Editing a nanobody against archaeal ribosomal protein uL13

The target is large ribosomal subunit protein uL13, from Archaea: MAVIDATNHVLGRLASIIAERAMEGEKIDIINAEKAIVIGKENSTVEKWMRRINLTRKGNPERGPKFPTRPDRILRNAIAGMLPKKTRYGKKTLKRVRVFIGVPERFANEKAETIRIALYNGKEDAMSLEELCKKLGAKW

The starting nanobody, numbered sequentially like the target, is: QVQLQESGGGLVQAGGSLRLSCAASGSDFSIDLMGWYRQAPGKQREFVAISTEDGTNYAGSVKGRFTISRDNAKNTVYLQMNSLEPEDTAVYYCNVIADDWSYWGQGTQVTVSA

Computed backbone of the complex, before any changes:
Amino acid sequence: MAVIDATNHVLGRLASIIAERAMEGEKIDIINAEKAIVIGKENSTVEKWMRRINLTRKGNPERGPKFPTRPDRILRNAIAGMLPKKTRYGKKTLKRVRVFIGVPERFANEKAETIRIALYNGKEDAMSLEELCKKLGAKW
Amino acid sequence: QVQLQESGGGLVQAGGSLRLSCAASGSDFSIDLMGWYRQAPGKQREFVAISTEDGTNYAGSVKGRFTISRDNAKNTVYLQMNSLEPEDTAVYYCNVIADDWSYWGQGTQVTVSA
């Protein structure tokens, strides 16, 4: 069981590595999901994500899958997208991963790992997942 | 093992300035990233600024007013806060990532009066 602090980790890079470790059998808890980083210019990023949300709503909002707007669900979905989705193996692997907003009480005294190759480098245009989700209208 | 000591908070009038410091101490550690977050009463902790060896980035609400800087010799990160507004009132927390571990400071209070 590993506890990983998502703070300042690039969403896609983090998700790829978590999926890989989970496929190897590791159980992983991720805290501070809202503090993950999405690379890109702010306006372009918000427009892209809003387009995904609007397509889901127009395509059949009552019966189709909903695109998540909460930070923990977005990170979990990014991880899921890197797994073999419709197999027993993929579903079992995703169950090894739990994603949390902030730091749940049970992790308050846990030392949290980071993943160096997924850390944001400070150069690229970026925004936090929290800031993105708030602009998408999410509340938690 | 790394220990963080934050300082520089206090009470200031709107339009004023404060400089926060966060010193990392311990034996044999290498810092990858240092940053600042803040939490206003009843709100979630939010990003303010980060510094890596490659660059810096800021929350939109503080760009042009706040400046993050580092003294690598002292393992200390600073946050210069200018043109402070009452909405900047919060507990400010230092985050340091060193040797594959994430560390958080205890926080320092900043209060901006109208």

All structures here are modeled, so every effect on binding is a prediction, not a measurement.

What happens with leucine in place of both Thr52 and Ile97 in the nanobody? The predicted effect is negative. In the parent, meaning the best design so far, Thr52 in CDR2 rests against target Asn121 and hydrogen-bonds to its backbone, while Ile97 in CDR3 packs against target Thr114 and Leu119. The variant has no reliable docking position. Leucine lacks threonine's hydroxyl and branches differently from isoleucine, so either edit could be responsible.

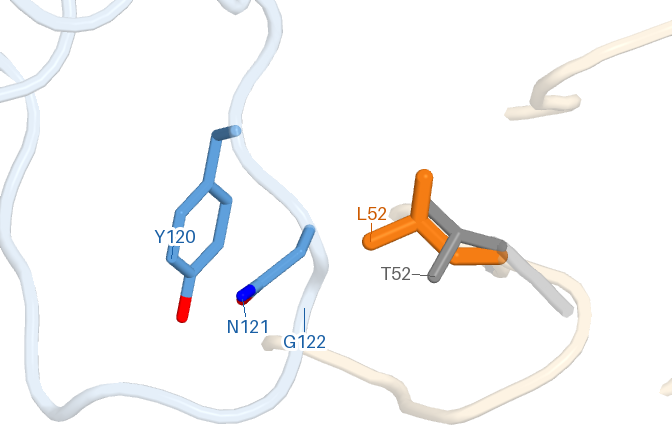
Leucine (orange) in place of Thr52 (gray), overlaid on the parent's pose near target Tyr120, Asn121 and Gly122 (blue). Each close-up shows one of several predicted models, with close polar atoms joined by dashes; only those that persist from model to model count as bonds in the text.

What about leucine in place of Thr56 and glutamine in place of Asp100? Predicted binding is about the same, and the parent stays. Either residue at CDR2 position 56 only grazes target Gly122. In CDR3, neutral Gln100 gives up aspartate's salt bridge to target Arg116 but keeps the backbone hydrogen bonds to target Thr114, suggesting that the charge here is dispensable.

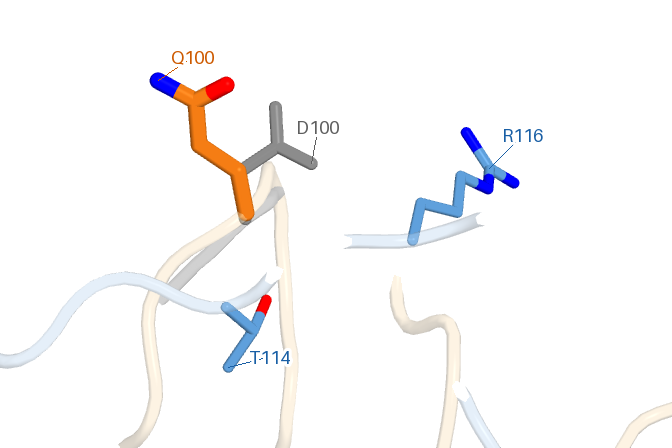
Glutamine in place of Asp100, with target Thr114 and Arg116.

How does the nanobody fare with aspartate in place of Asn95 and glutamine in place of Tyr103? It is predicted to bind far more weakly. Among these CDR3 residues, Asn95 brushes target Thr7 and Asn8, and Tyr103 lies against target Lys111. The variant cannot be placed with confidence. Losing a ring that supports lysine's long side chain may hurt, as may adding a charge at the interface.

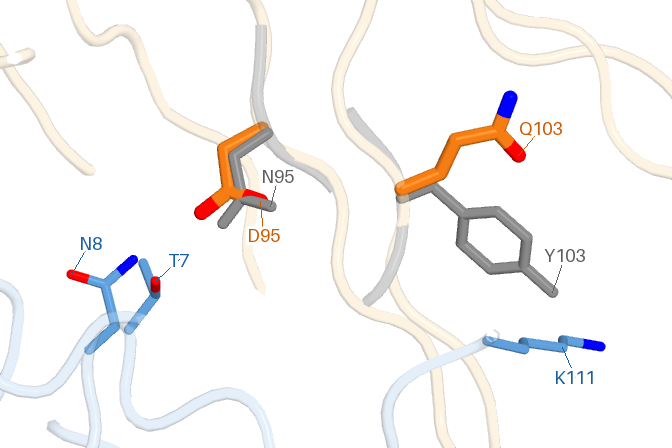
Aspartate in place of Asn95 and glutamine in place of Tyr103, overlaid on the parent's pose with target Thr7, Asn8 and Lys111.

And with histidine in place of Asn95 and leucine in place of Ile97? The predicted effect is strongly negative, with no dependable model of the complex. Histidine may crowd the space by target Thr7 and Asn8, and leucine may fit target Thr114 and Leu119 less well than isoleucine. Both leucine-97 variants lose ground, though each carries another edit.

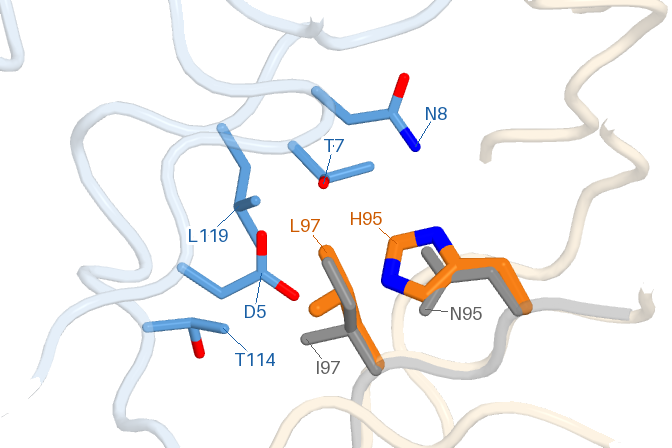
Histidine in place of Asn95 and leucine in place of Ile97, overlaid on the parent's pose with target Asp5, Thr7, Asn8, Thr114 and Leu119.

What comes of histidine in place of Gly55 and arginine in place of Tyr103? This variant is predicted to bind much worse, and its position on the target is uncertain. The parent's Gly55 lightly touches target Asn121 and Gly122, where a bulky ring might strain CDR2. Arginine removes the aromatic contact with target Lys111 and could bring like charges together.

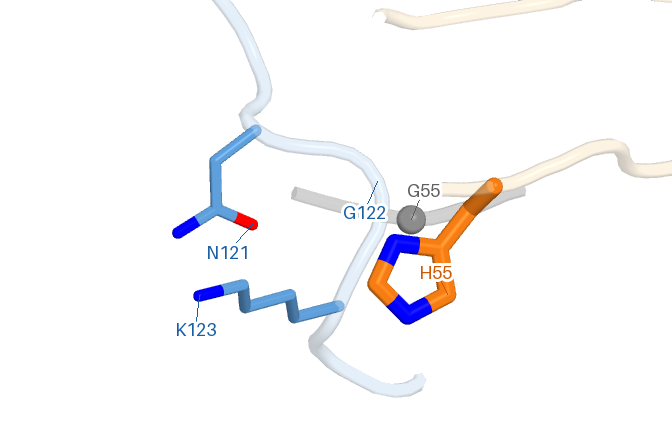
Histidine in place of Gly55, with target Asn121, Gly122 and Lys123.

What do glutamine in place of Leu33 and phenylalanine in place of Trp101 do? The design is predicted to bind more tightly and becomes the parent. In CDR1, Leu33 simply leans on target Asn8, whereas Gln33 hydrogen-bonds to it and to the backbone of target Tyr120, and packs against target Leu119. An amide on a flexible stem seems suited to this partly polar patch. The smaller Phe101 keeps target Lys111 and Glu113 but lets go of Ala112. Nearby, binder Tyr37 loses its hydrogen bond to target Asn8, and binder Ile50 shifts its contact from target Tyr120 to Asn8. Either edit may contribute to the gain.

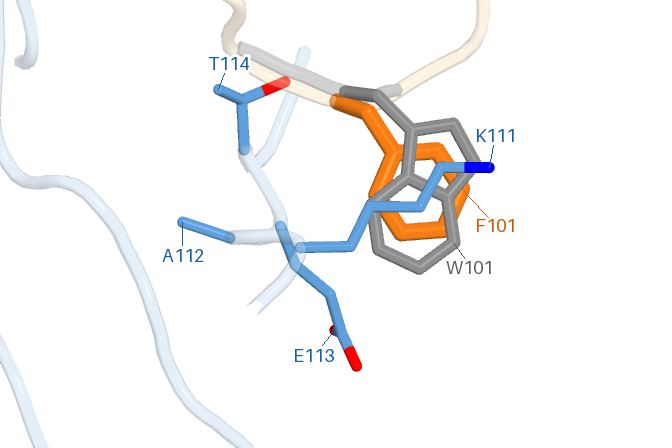
Phenylalanine in place of Trp101, with target Lys111, Ala112, Glu113 and Thr114.

What is the effect of lysine in place of Gln33 and asparagine in place of Asp54? The predicted effect is very negative, and no convincing complex emerges. Unlike glutamine, lysine cannot accept a hydrogen bond, which may matter between target Asn8 and Tyr120. Asp54 in CDR2 lies against target Lys123, so neutralizing it may also remove a helpful attraction.

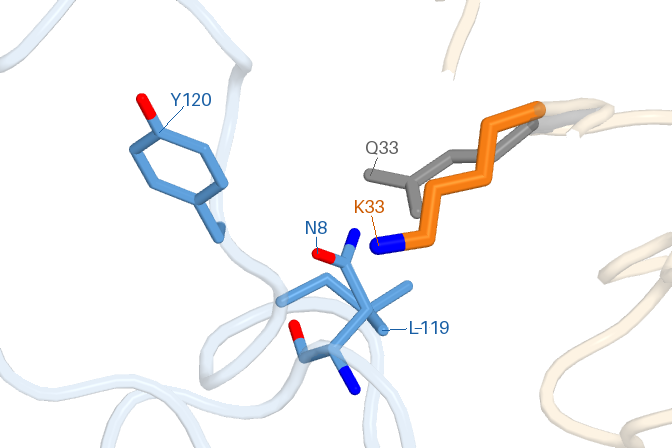
Lysine in place of Gln33, overlaid on the parent's pose with target Asn8, Leu119 and Tyr120.

How do alanine in place of Asp54 and glutamate in place of Asn57 turn out? The nanobody is predicted to bind far worse and has no well-defined placement. Alanine shortens the side chain that meets target Lys123. Glutamate replaces the CDR2 amide that hydrogen-bonds to target Tyr120, and may be repelled by target Glu124 nearby.

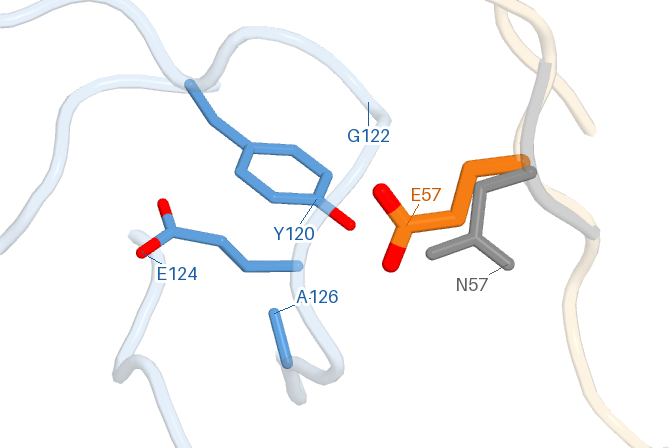
Glutamate in place of Asn57, overlaid on the parent's pose with target Tyr120, Gly122, Glu124 and Ala126.

What follows from glutamate in place of Asp54 and methionine in place of Phe101? Much weaker binding is predicted, without a trustworthy pose. Glutamate keeps the negative charge by target Lys123 but extends it, while methionine trades the flat ring against target Lys111 and Glu113 for a flexible chain. Charge and hydrophobicity are broadly preserved, so shape may be the issue.

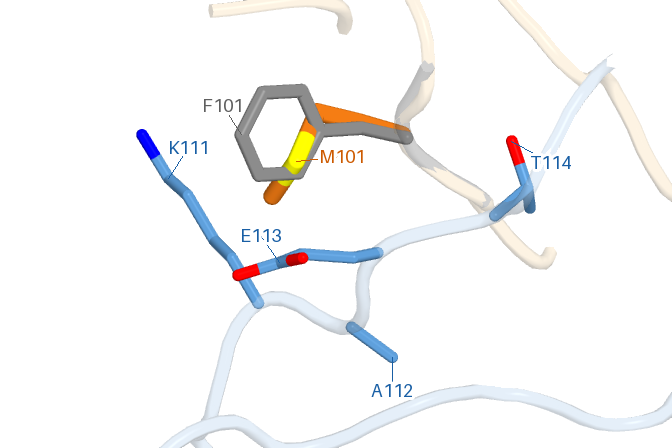
Methionine in place of Phe101, with target Lys111, Ala112, Glu113 and Thr114.

What if the edits are valine in place of Gln33 and glutamate in place of Phe101? The predicted effect is sharply negative, and the binding position is unresolved. Valine's side chain cannot make glutamine's hydrogen bonds to target Asn8 and Tyr120. Glutamate might attract target Lys111, but it removes the ring and brings an acid toward target Glu113.

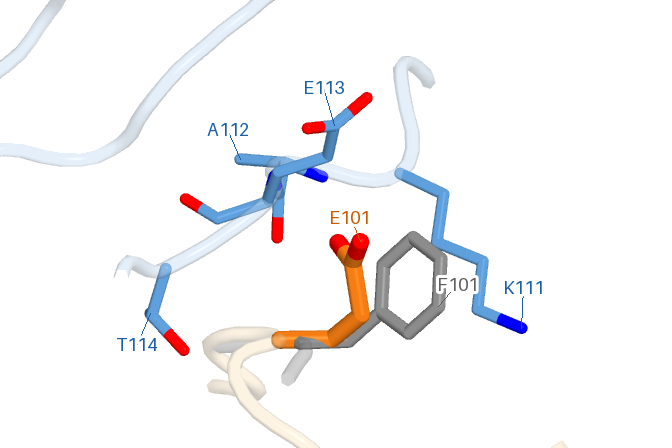
Glutamate in place of Phe101, overlaid on the parent's pose with target Lys111, Ala112, Glu113 and Thr114.

Where do leucine in place of Phe29 and glycine in place of Asp100 lead? The variant is predicted to bind better, and both edits carry forward. Neither residue at CDR1 position 29 keeps in contact with the target. In this parent, Asp100 holds only its backbone hydrogen bonds to target Thr114, and glycine retains them. The contacts do not explain the gain, though glycine may let CDR3 bend more comfortably.

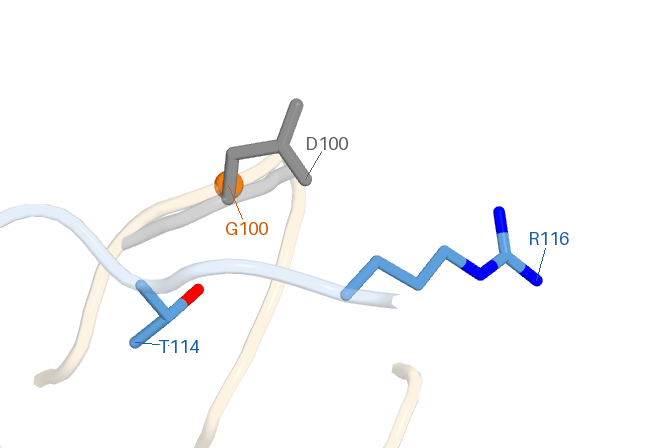
Glycine in place of Asp100, with target Thr114 and Arg116.

What happens with isoleucine in place of Gln33 and serine in place of Ile97? The design is predicted to bind much more weakly. The nanobody moves on the target, neither new residue makes a lasting contact, and binder Asn57 loses its hydrogen bond to target Tyr120. Gln33 and Ile97 both press on target Leu119 in the parent, so replacing them together plausibly removes a central anchor.

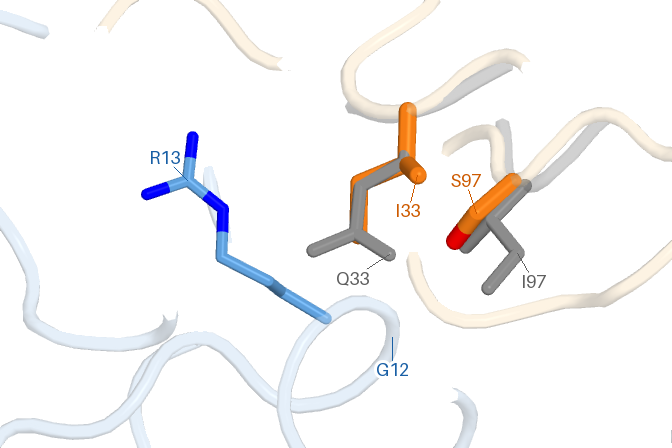
Isoleucine in place of Gln33 and serine in place of Ile97, with the parent overlaid on the new pose near target Gly12 and Arg13.

How about glutamine in place of Gly100 and tryptophan in place of Phe101? Far worse binding is predicted. Gln100 keeps the backbone hydrogen bonds to target Thr114, and Trp101 touches target Ala112 as well as Lys111 and Glu113. No lost contact accounts for the result, but the larger side chains may fit the loop less easily.

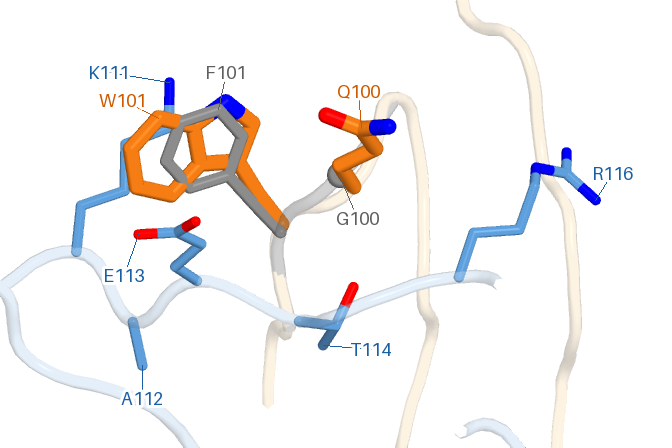
Glutamine in place of Gly100 and tryptophan in place of Phe101, with target Lys111, Ala112, Glu113, Thr114 and Arg116.

What do aspartate in place of Glu53 and asparagine in place of Asp99 bring? The predicted effect is positive, making this the new parent. Neither CDR2 position 53 nor CDR3 position 99 consistently touches the target, before or after. Any explanation is therefore indirect, perhaps a change in loop shape or the removal of a negative charge.

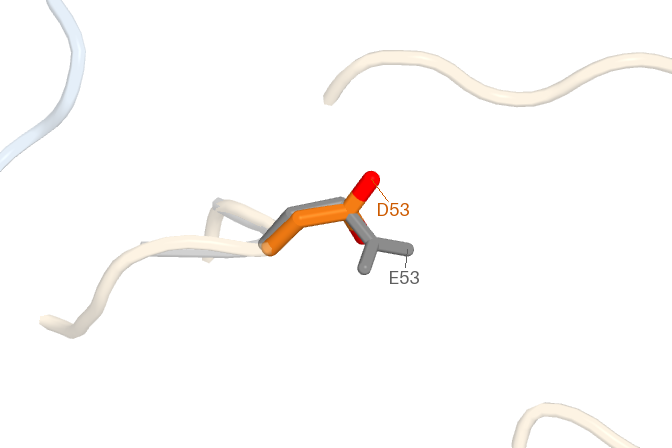
Aspartate in place of Glu53, with no target residue close enough to show.

What results from aspartate in place of Gly100 and tryptophan in place of Phe101? The nanobody is predicted to bind far more weakly. Asp100 keeps the backbone bonds to target Thr114 and adds a salt bridge to target Arg116, and Trp101 reaches target Ala112, but binder Asp32 stops packing against that arginine. The aspartates may compete for it, although the similar outcome with Gln100 points toward the shared tryptophan or the loss of glycine.

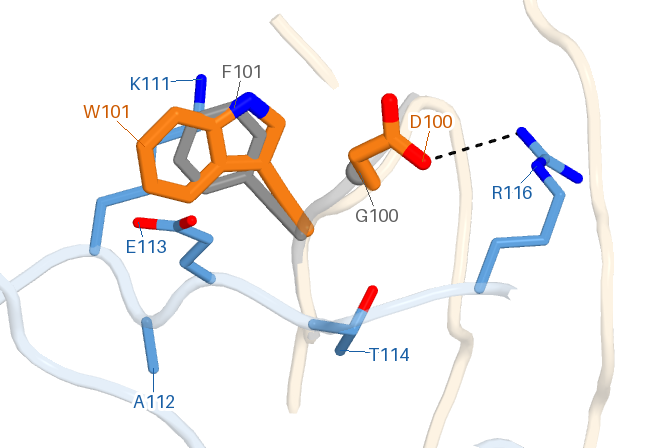
Aspartate in place of Gly100 and tryptophan in place of Phe101, with target Lys111, Ala112, Glu113, Thr114 and Arg116.

How does the design respond to glutamate in place of Asp54 and lysine in place of Phe101? It is predicted to bind much worse. Asp54 now lies against target Asn121 and Lys123, but glutamate keeps only Lys123. Lys101 touches target Lys111, a like charge, and loses target Glu113 instead of pairing with it. Both edits appear to loosen the fit.

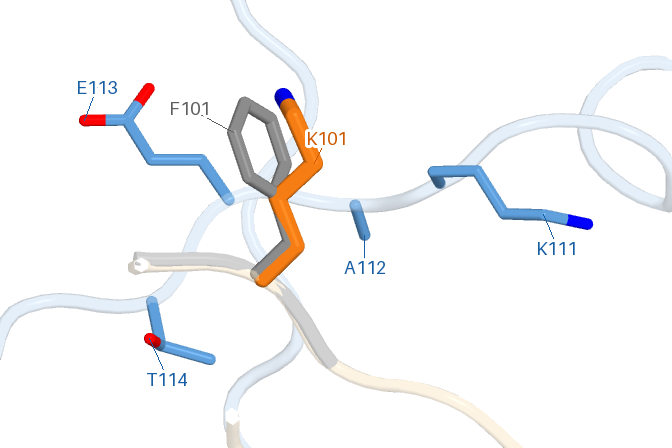
Lysine in place of Phe101, with target Lys111, Ala112, Glu113 and Thr114.

What about glutamate in place of Ile50 and asparagine in place of Asp54? The predicted effect is heavily negative, with no credible docking position. In CDR2, Ile50 packs against target Asn8, where a partly buried charge could be costly. Asparagine preserves aspartate's size beside target Asn121 and Lys123 but drops its charge. Every replacement of Asp54 accompanies a loss, though none is tested alone.

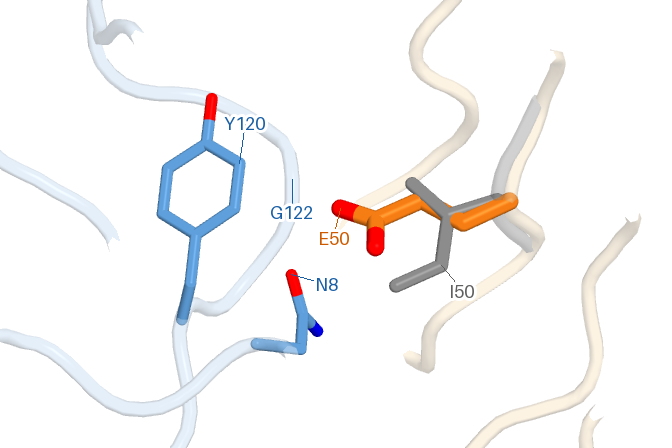
Glutamate in place of Ile50, overlaid on the parent's pose with target Asn8, Tyr120 and Gly122.

Which design comes out best? The last parent, with Leu29, Gln33, Asp53, Asn99, Gly100 and Phe101, has a confidently modeled interface and is predicted to bind far better than the start: QVQLQESGGGLVQAGGSLRLSCAASGSDLSIDQMGWYRQAPGKQREFVAISTDDGTNYAGSVKGRFTISRDNAKNTVYLQMNSLEPEDTAVYYCNVIANGFSYWGQGTQVTVSA

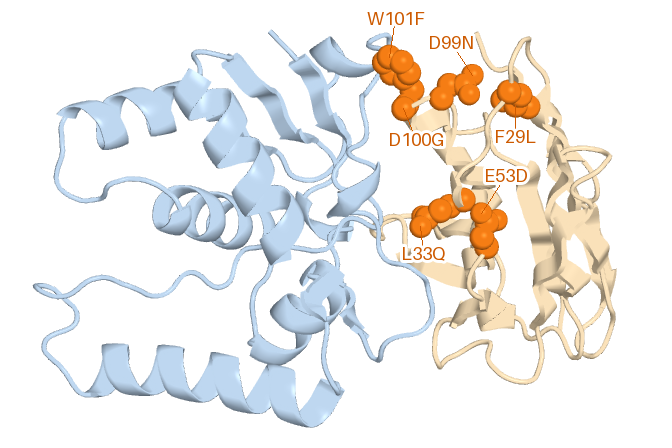
The final complex, with the target pale blue, the nanobody pale orange and the changed side chains as orange spheres.

What does this target want from a binder? Since edits come in pairs, individual preferences are inferred. The predictions favor glutamine at binder position 33, bridging target Asn8 and the Tyr120 backbone, with isoleucines at 50 and 97 against target Asn8 and Leu119, respectively. Along target Tyr120 to Lys123, they favor short polar side chains: binder Thr52, Asp54 and Asn57. In CDR3, binder Gly100 and Ser102 pair with the target backbone at Thr114 and Ala112, while the rings of binder Phe101 and Tyr103 lie against target Lys111.

The modeled interface also retains unedited contacts: binder Asp32 forms a salt bridge with target Arg116, binder Ser102 and Trp104 hydrogen-bond to target Asp5, and framework Tyr37 and Trp104 cover target Thr7 and Lys35. The predictions argue against new charges at binder positions 33, 50, 57, 95, 101 and 103, extra bulk at 55 or across 100 and 101, and trading a snug fit for an added salt bridge.